Student: The target is a DUF4031 domain-containing protein from Alphaproteobacteria: MTVYIDNARRHYRGMRMCHMVADSTEELFAMVDLIGVDRKHIQFRGLAKEHFDVCAAMRDKALAAGAVPVSSREIVRIMQSRNSS

The starting antibody Fv is: VH: QVQLQESGPGLVKPSETLSLTCTVSGGLIDDVQWSWIRQPPGKGLEWIGYIEIEEDTHYNPSLKSRVTISVDTAKNQFSLNLNSVTAADTAVYYCARFSGIGSSSGHPFDIKDVWGQGTPVTVSS VL: DIVMTQSPLSLPVTPGEPASMSCRSSQSLEEELGTLYLDWYLQKPGQSPQLLIYLAGHRASGVSDRFSGSGSGTNFTLKISRVEAEDVGVYYCMQDEDEPMTFGPGTKVDIK

A model of the two together, with the target as the first chain:
Amino acid sequence: MTVYIDNARRHYRGMRMCHMVADSTEELFAMVDLIGVDRKHIQFRGLAKEHFDVCAAMRDKALAAGAVPVSSREIVRIMQSRNSS
Amino acid sequence: QVQLQESGPGLVKPSETLSLTCTVSGGLIDDVQWSWIRQPPGKGLEWIGYIEIEEDTHYNPSLKSRVTISVDTAKNQFSLNLNSVTAADTAVYYCARFSGIGSSSGHPFDIKDVWGQGTPVTVSS
Amino acid sequence: DIVMTQSPLSLPVTPGEPASMSCRSSQSLEEELGTLYLDWYLQKPGQSPQLLIYLAGHRASGVSDRFSGSGSGTNFTLKISRVEAEDVGVYYCMQDEDEPMTFGPGTKVDIK
């Protein structure tokens, strides 16, 4: 079971925001608990678009914790594959 | 807890330069958005721009040709210069610190604003 | 520039009752995965603006759970479940989807 993170780097409030998705909600929560992001920031919980927006510093921590770097295009493909389950 | 206080002249003549300083206390200027916002009398808020210590300035395109924002880390201050002012530049000017989740400041992972109290500036002959 | 509009511009309220106001943007504030770059501010009389809601639906630290935000695309709503006298002021929406950041004209909330 895997956590995926892109390098979108969208500018917001002094941060460079990236998307983080996973195979399950539980893996997303485990990752954000580990890197120090509050679970309340989850977007679209239980839906195909379920993700976190995390800054570049938190992306670095996620990668160090085993998240798989992917393109933003691949994030969309992962999200679309959830609609078929 | 970080606090911000604007200072500068309240009256500026047309065609001159408006210069304001924001003094930061209760913490050091760090690598987040240190911003200027203004509010004309009886009107809404307008973003002027911000500076990040490790990155360049970002200015509202409508003001970009006239505005400069700078930081003085030794004095723990950041400043606004607005050239060639007119009556349309009459407003209350706010400085603000905008930070978000995972900011380099080490704040709790949450979105946080700190605003100064605002300083009124009138452009009049 | 993304143009923000708000409705109503004036909202008289009765303490203890709910209140609702809306914000509309000239372009979608929704990024590729659906994150909404819309914040709400309250400016109480004689005070600086304070952040209430960020990313359309998240309350800022210290903000009462009486405040909630929702929306999608270009249409956004701020609700107060039970108005208190201290909620008086002007409520601004602000977009941070694209530079420059732009604010709506505000909804002025007053006790009737």
């Amino acid at each position: 079971m895997t956590v995926y993170i892109d390098n979108a780097r969208r500018h917001y409030r002094g941060m460079r925001m990236c998307h983080m998705v996973a195979d399950s909600t539980e893996e997303l929560f485990a990752m954000v608990d580990l890197i120090g992001v509050d679970r309340k920031h989850i977007q679209f919980r239980g839906l195909a678009k379920e993700h976190f927006d995390v800054c570049a510093a938190m992306r670095d921590k996620a990668l160090a914790a085993g998240a798989v770097p992917v393109s933003s295009r691949e994030i969309v493909r992962i999200m679309q594959s959830r609609n078929s389950s | 807890q970080v606090q911000l206080q604007e200072s500068g002249p309240g009256l500026v003549k047309p065609s001159e330069t408006l210069s304001l300083t924001c003094t930061v206390s209760g913490g050091l200027i760090d690598d987040v958005q240190w911003s200027w916002i203004r509010q004309p009398p009886g009107k809404g808020l307008e973003w002027i721009g911000y500076i990040e210590i490790e990155e360049d300035t970002h200015y509202n395109p409508s003001l970009k040709s006239r505005v400069t924002i700078s930081v003085d880390t030794a004095k723990n201050q950041f400043s606004l210069n607005l050239n060639s002012v007119t009556a349309a530049d009459t407003a209350v000017y706010y400085c603000a610190r905008f930070s978000g989740i995972g900011s380099s400041s080490g704040h709790p992972f949450d979105i946080k604003d700190v605003w100064g109290q605002g300083t009124p500036v009138t452009v009049s002959s | 520039d993304i143009v923000m509009t708000q409705s109503p511009l004036s909202l008289p309220v009765t303490p203890g009752e709910p209140a609702s106001m809306s914000c509309r943007s000239s372009q979608s504030l929704e990024e590729e995965l659906g994150t909404l770059y819309l914040d709400w501010y309250l400016q109480k009389p004689g005070q600086s603006p304070q952040l209430l809601i960020y990313l359309a639906g998240h309350r800022a630290s210290g903000v009462s759970d009486r405040f909630s935000g929702s929306g999608s695309g270009t249409n956004f709503t701020l609700k107060i479940s039970r108005v208190e006298a201290e909620d008086v002021g002007v409520y601004y929406c602000m977009q941070d989807e694209d530079e420059p950041m732009t604010f709506g004209p505000g909804t002025k909330v007053d006790i009737k």

All structures and binding changes here are computational predictions, not observations.

Is binding predicted to be tighter or looser after L:H58F?

Tutor: Tighter. Numbering runs sequentially along each chain, with H: and L: marking the antibody's heavy and light chains and target residues left unprefixed. In CDR-L2, L:His58 rests against His41 and hydrogen-bonds to Gln43 and the Lys40 backbone. Phenylalanine gives up those bonds and packs against both His41 and Gln43, suggesting that a nonpolar ring is worth more here. This becomes the working design.

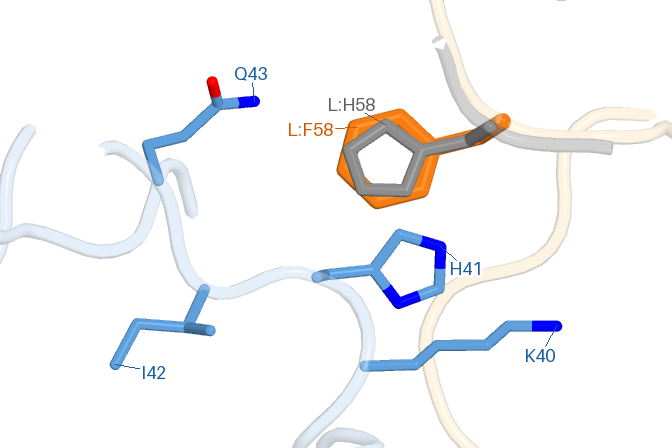
L:H58F beside Lys40, His41 and Gln43, with the old side chain gray, the new one orange and target residues blue. Each close-up shows one of several predicted models, with close polar atoms joined by dashes; the text counts only contacts that most of the models share.

Student: Is H:S99Q expected to enhance or reduce affinity?

Tutor: It is expected to do neither. Serine and glutamine both just graze Arg13 from CDR-H3. H:Pro108 gains contact with Gly36, without evident benefit, so serine stays.

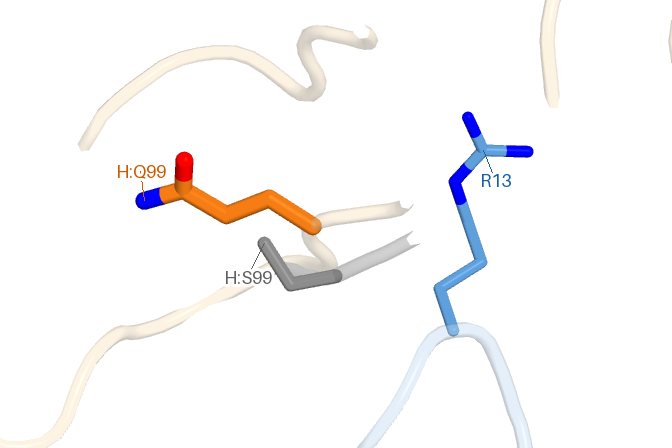
H:S99Q near the target's Arg13.

Student: Tell me whether H:F98Y leaves predicted binding better or worse than the working design's.

Tutor: Neither; it looks about equal. H:Phe98 in CDR-H3 hardly reaches Arg13, whereas tyrosine settles against it. The closer contact apparently adds little, and phenylalanine stays.

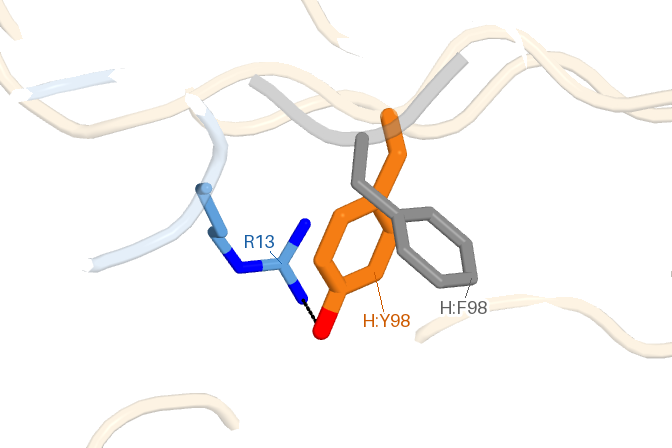
H:F98Y near the target's Arg13.

Student: Does L:F58Q sacrifice modelled binding strength?

Tutor: Yes, it does. Glutamine still lies against His41 but loses the packing on Gln43. A flexible, polar side chain probably covers this patch less well than a flat ring. We keep L:Phe58.

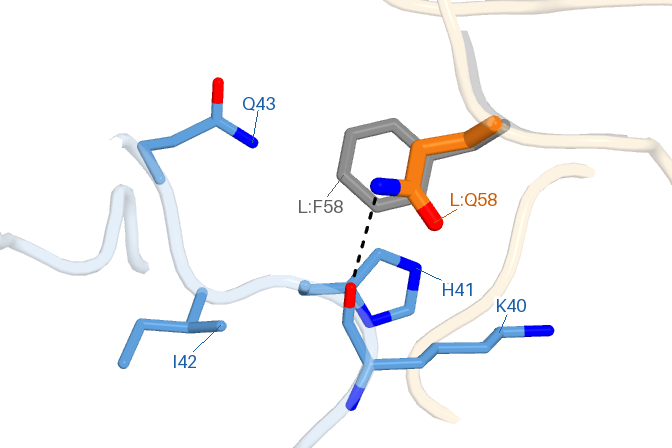
L:F58Q beside the target's His41 and Gln43.

Student: Would the L:L33I candidate hurt the binder's grip?

Tutor: Yes, it is predicted to weaken binding. Either side chain at this CDR-L1 position nestles against His19, His51, Ile75 and Met79. Elsewhere, H:Tyr50 and H:Glu52 even gain contacts with His11, as does L:Glu32 with Val76, so the contacts don't explain the loss. Isoleucine branches closer to the backbone and may fit less comfortably. Leucine stays.

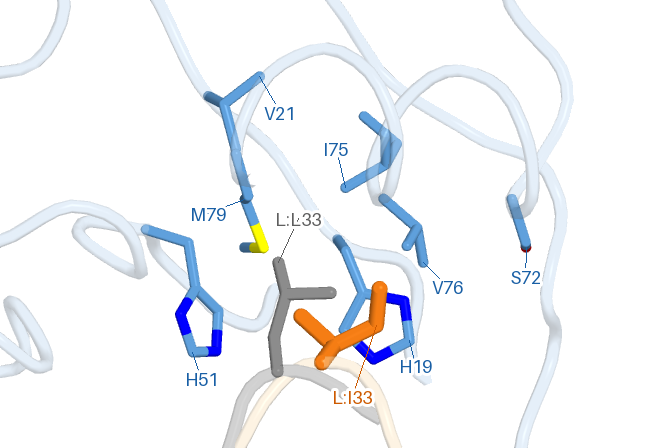
L:L33I among the target's His19, His51, Ile75 and Met79.

Student: Does H:Y50T cost us anything in binding?

Tutor: No cost; predicted binding holds. H:Tyr50 in CDR-H2 only brushes His11 in the working design, and threonine makes no lasting contact. Other contacts reshuffle: for example, H:Gly100 loses its backbone hydrogen bond with Arg13, while L:Asp96 gains a bond to that residue's backbone. These shifts may offset each other. Tyrosine stays.

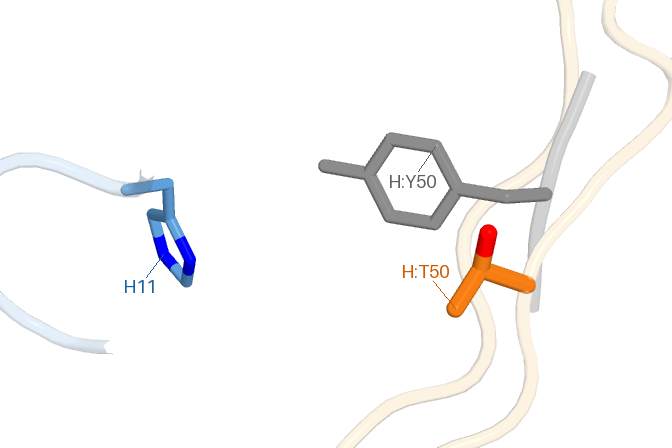
H:Y50T near the target's His11.

Student: Tighter or looser in the model after H:I111L?

Tutor: Neither, really. Both isomers sit against Tyr12 and Arg13, so this CDR-H3 position seems less particular about branching than L:Leu33. The working design is unchanged.

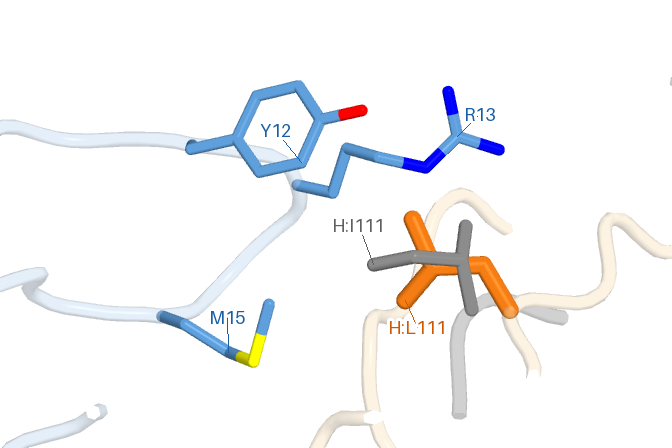
H:I111L beside the target's Tyr12, Arg13 and Met15.

Student: Should we expect L:L55R to raise or lower affinity?

Tutor: We should expect it to lower it. L:Leu55 in CDR-L2 leans on Tyr12. Arginine keeps that contact and adds a salt bridge to Asp53. Pulling a charged group partly out of water and pinning down a long side chain may cost more than the bridge repays. We keep leucine.

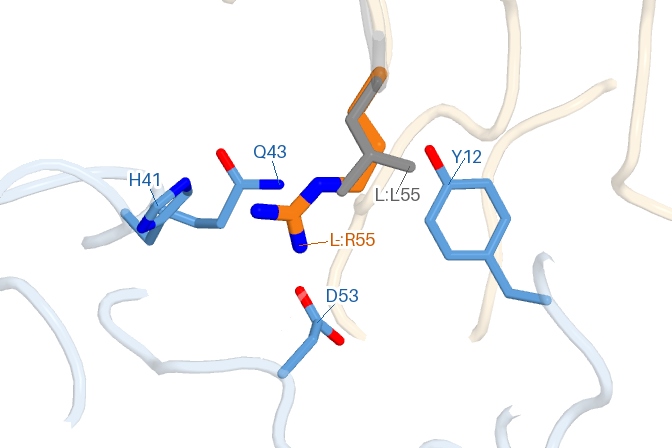
L:L55R with the target's Tyr12, His41, Gln43 and Asp53.

Student: And does L:L55D leave the antibody binding better or worse than the working design?

Tutor: Far worse, by prediction. No reliable bound arrangement emerges, so there are no new contacts to interpret. Since both charges fare worse than leucine, this spot beside Tyr12 probably prefers a hydrophobic side chain. Leucine stays again.

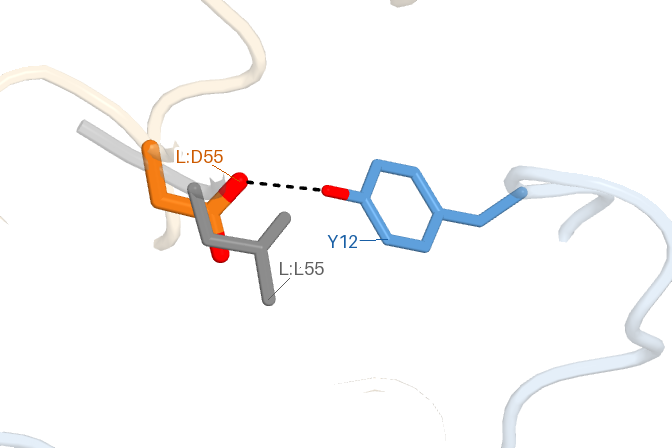
L:L55D with the target's Tyr12.

Student: Does L:E97Y sacrifice binding strength?

Tutor: No, computed strength improves. L:Glu97 in CDR-L3 forms a salt bridge with Arg10 and also hydrogen-bonds to it through its own backbone. Tyrosine keeps the backbone bond and trades the bridge for packing. Aromatic rings pair well with arginine's flat, charged end, which may explain the gain. A new salt bridge from L:Glu30 to Lys49 could contribute too, although H:Gln33 loses contact with Gly14. This candidate becomes the working design.

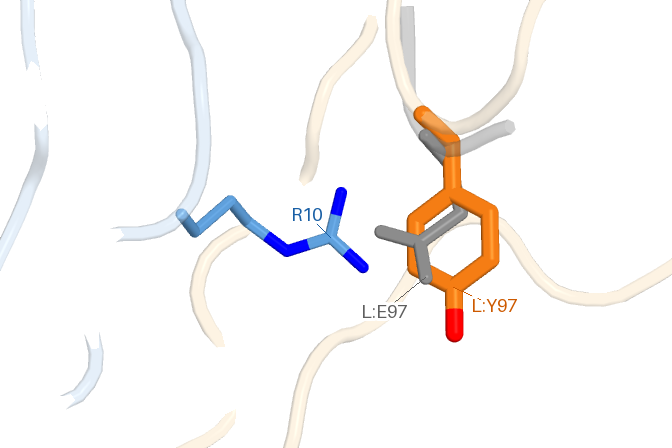
L:E97Y beside the target's Arg10.

Student: Would H:P108F hurt the grip on the target?

Tutor: No, binding is expected to hold steady. Proline at this CDR-H3 position touches Val37, while phenylalanine touches Gly36 instead. That looks like an even trade, and proline stays.

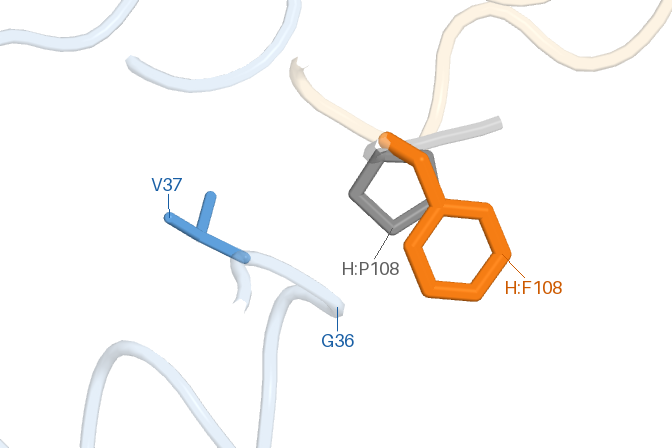
H:P108F near the target's Gly36 and Val37.

Student: Is there any binding cost to H:G106N?

Tutor: None is predicted. H:Gly106 in CDR-H3 merely skims Met58 and Lys61, and asparagine finds no stable partner. The position seems peripheral, and the substitution is not carried forward.

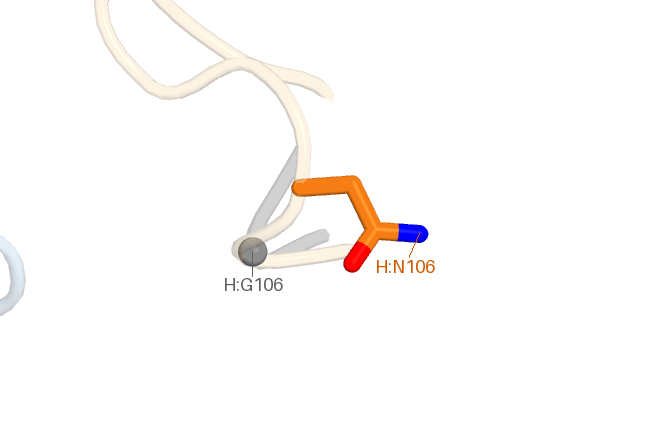
H:G106N, with no target residue close enough to be drawn.

Student: Tighter or looser binding after L:Y37S?

Tutor: Much looser, the model predicts. L:Tyr37 in CDR-L1 lies against both Arg10 and Tyr12. Serine hydrogen-bonds to Arg10 but supplies none of that packing. The backbone bonds from H:Gly100 to Arg13 and from L:Tyr97 to Arg10 also disappear, and a new salt bridge between H:Asp56 and Arg16 does not make up the difference. The ring probably helps hold the surrounding interface in place, and it stays.

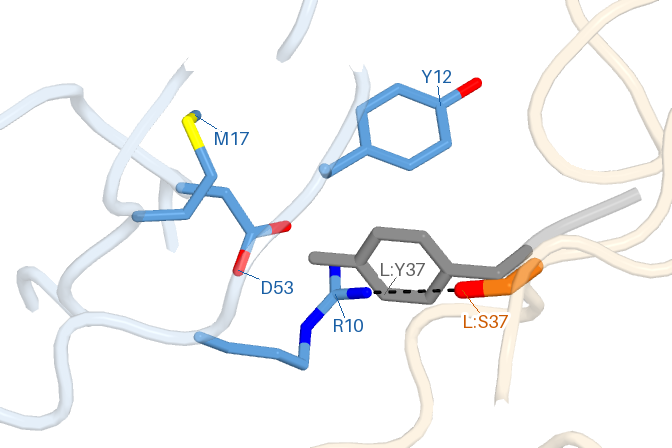
L:Y37S beside the target's Arg10 and Tyr12.

Student: Is H:D110E expected to be affinity-enhancing or affinity-reducing?

Tutor: Expected to be neither. H:Asp110 in CDR-H3 forms a salt bridge with Lys40, whereas the longer glutamate has no persistent contact. That bridge apparently contributes little, perhaps because water satisfies both charges nearly as well. Aspartate stays.

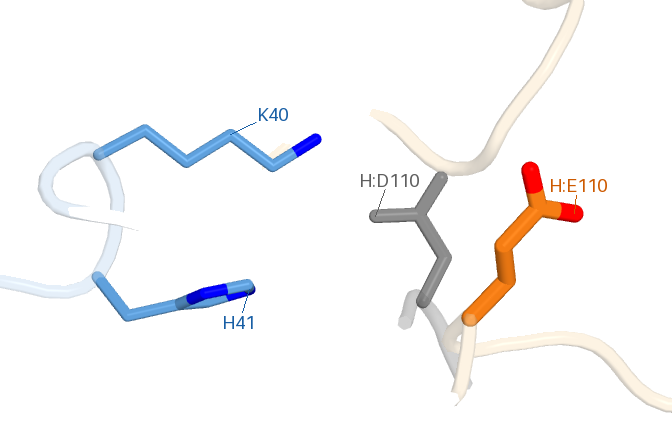
H:D110E near the target's Lys40 and His41.

Student: Tell me whether L:D96M binds better or worse than the working design.

Tutor: Better, according to the prediction. L:Asp96 in CDR-L3 sits against Tyr12 without forming a salt bridge to the target. Methionine packs against both Tyr12 and Arg13. The likely benefits are broader nonpolar contact and the removal of a poorly compensated charge. It joins the working design.

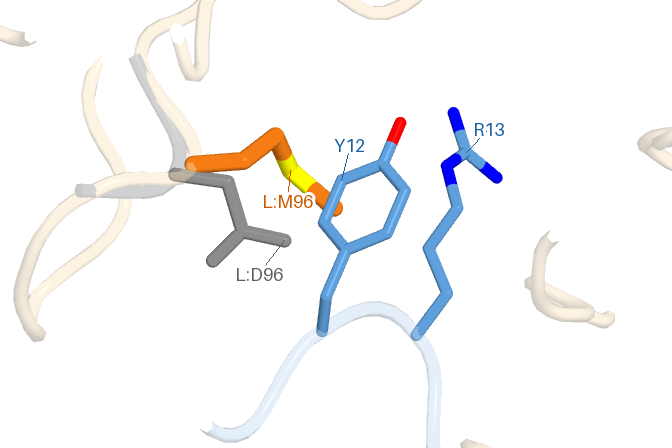
L:D96M beside the target's Tyr12 and Arg13.

Student: Does L:F58D sacrifice binding strength?

Tutor: Yes, the predicted loss is large. Aspartate scarcely reaches His41 and Gln43, which phenylalanine covers. The framework residue L:Tyr54 also loses its hydrogen bond and packing with His41, and L:Glu31 comes away from Arg10. Taken with histidine and glutamine, this suggests that the site favors a nonpolar ring and copes especially badly with a short, charged side chain. We keep phenylalanine.

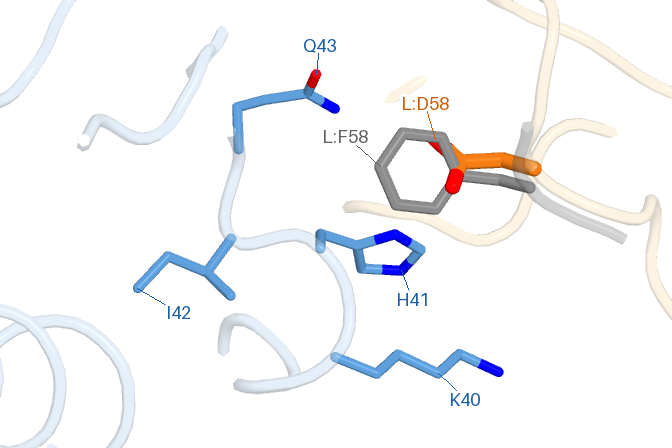
L:F58D beside the target's His41 and Gln43.

Student: Would the H:F98E candidate hurt the binder's grip?

Tutor: No, modelled binding holds steady. Glutamate, like phenylalanine, only grazes Arg13, and forms no salt bridge with it. H:His107 gains a hydrogen bond to the Gly36 backbone, while L:Glu31 loses its packing against Arg10. With tyrosine also making little difference, this position seems tolerant. Phenylalanine stays.

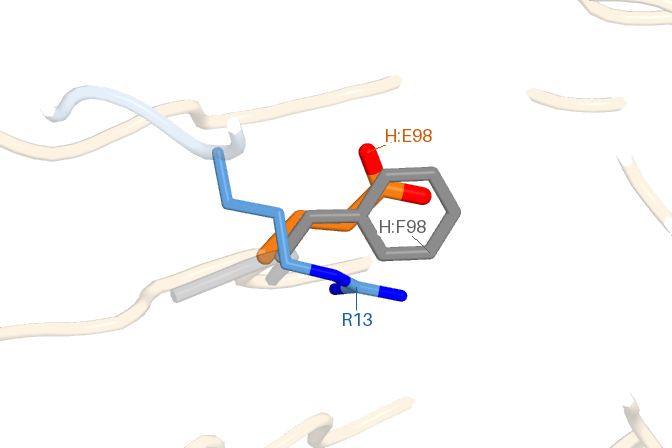
H:F98E near the target's Arg13.

Student: Which design comes out best overall?

Tutor: The one carrying L:H58F+L:D96M+L:E97Y. It is predicted to bind far better than the start, with a confidently modelled interface. Its sequence is: VH: QVQLQESGPGLVKPSETLSLTCTVSGGLIDDVQWSWIRQPPGKGLEWIGYIEIEEDTHYNPSLKSRVTISVDTAKNQFSLNLNSVTAADTAVYYCARFSGIGSSSGHPFDIKDVWGQGTPVTVSS VL: DIVMTQSPLSLPVTPGEPASMSCRSSQSLEEELGTLYLDWYLQKPGQSPQLLIYLAGFRASGVSDRFSGSGSGTNFTLKISRVEAEDVGVYYCMQMYDEPMTFGPGTKVDIK

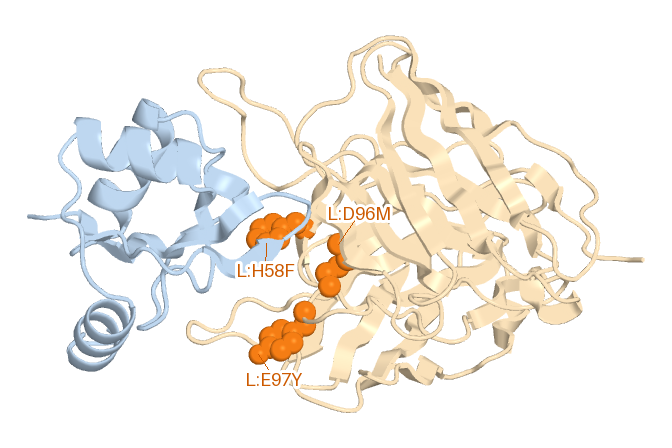
The whole final complex, with the target pale blue, the binder pale orange and the side chains changed by L:H58F+L:D96M+L:E97Y as orange spheres.

Student: So what does this target want from a binder?

Tutor: The predictions favor aromatic and hydrophobic packing from the light chain, even against polar or charged target residues. Around Arg10, Tyr12 and Arg13, that means rings at L:Tyr37 and L:Tyr97 and nonpolar side chains at L:Leu55 and L:Met96. They also favor the L:Phe58 ring over His41 and Gln43, and L:Leu33, rather than isoleucine, against His19, His51, Ile75 and Met79.

Polar contacts accompany this packing, including L:Asp39 and H:Asp113 with Arg13, and L:Thr35 with His51 and Asp53, though no candidate tests them. The heavy-chain substitutions tried all leave predicted binding about the same.

The predictions argue against shrinking L:Tyr37 to serine, putting a charge in place of L:Leu55, or replacing L:Phe58 with a polar or acidic side chain. They also caution against judging a substitution by a new hydrogen bond or salt bridge alone, since well-fitted packing appears to matter more on this surface.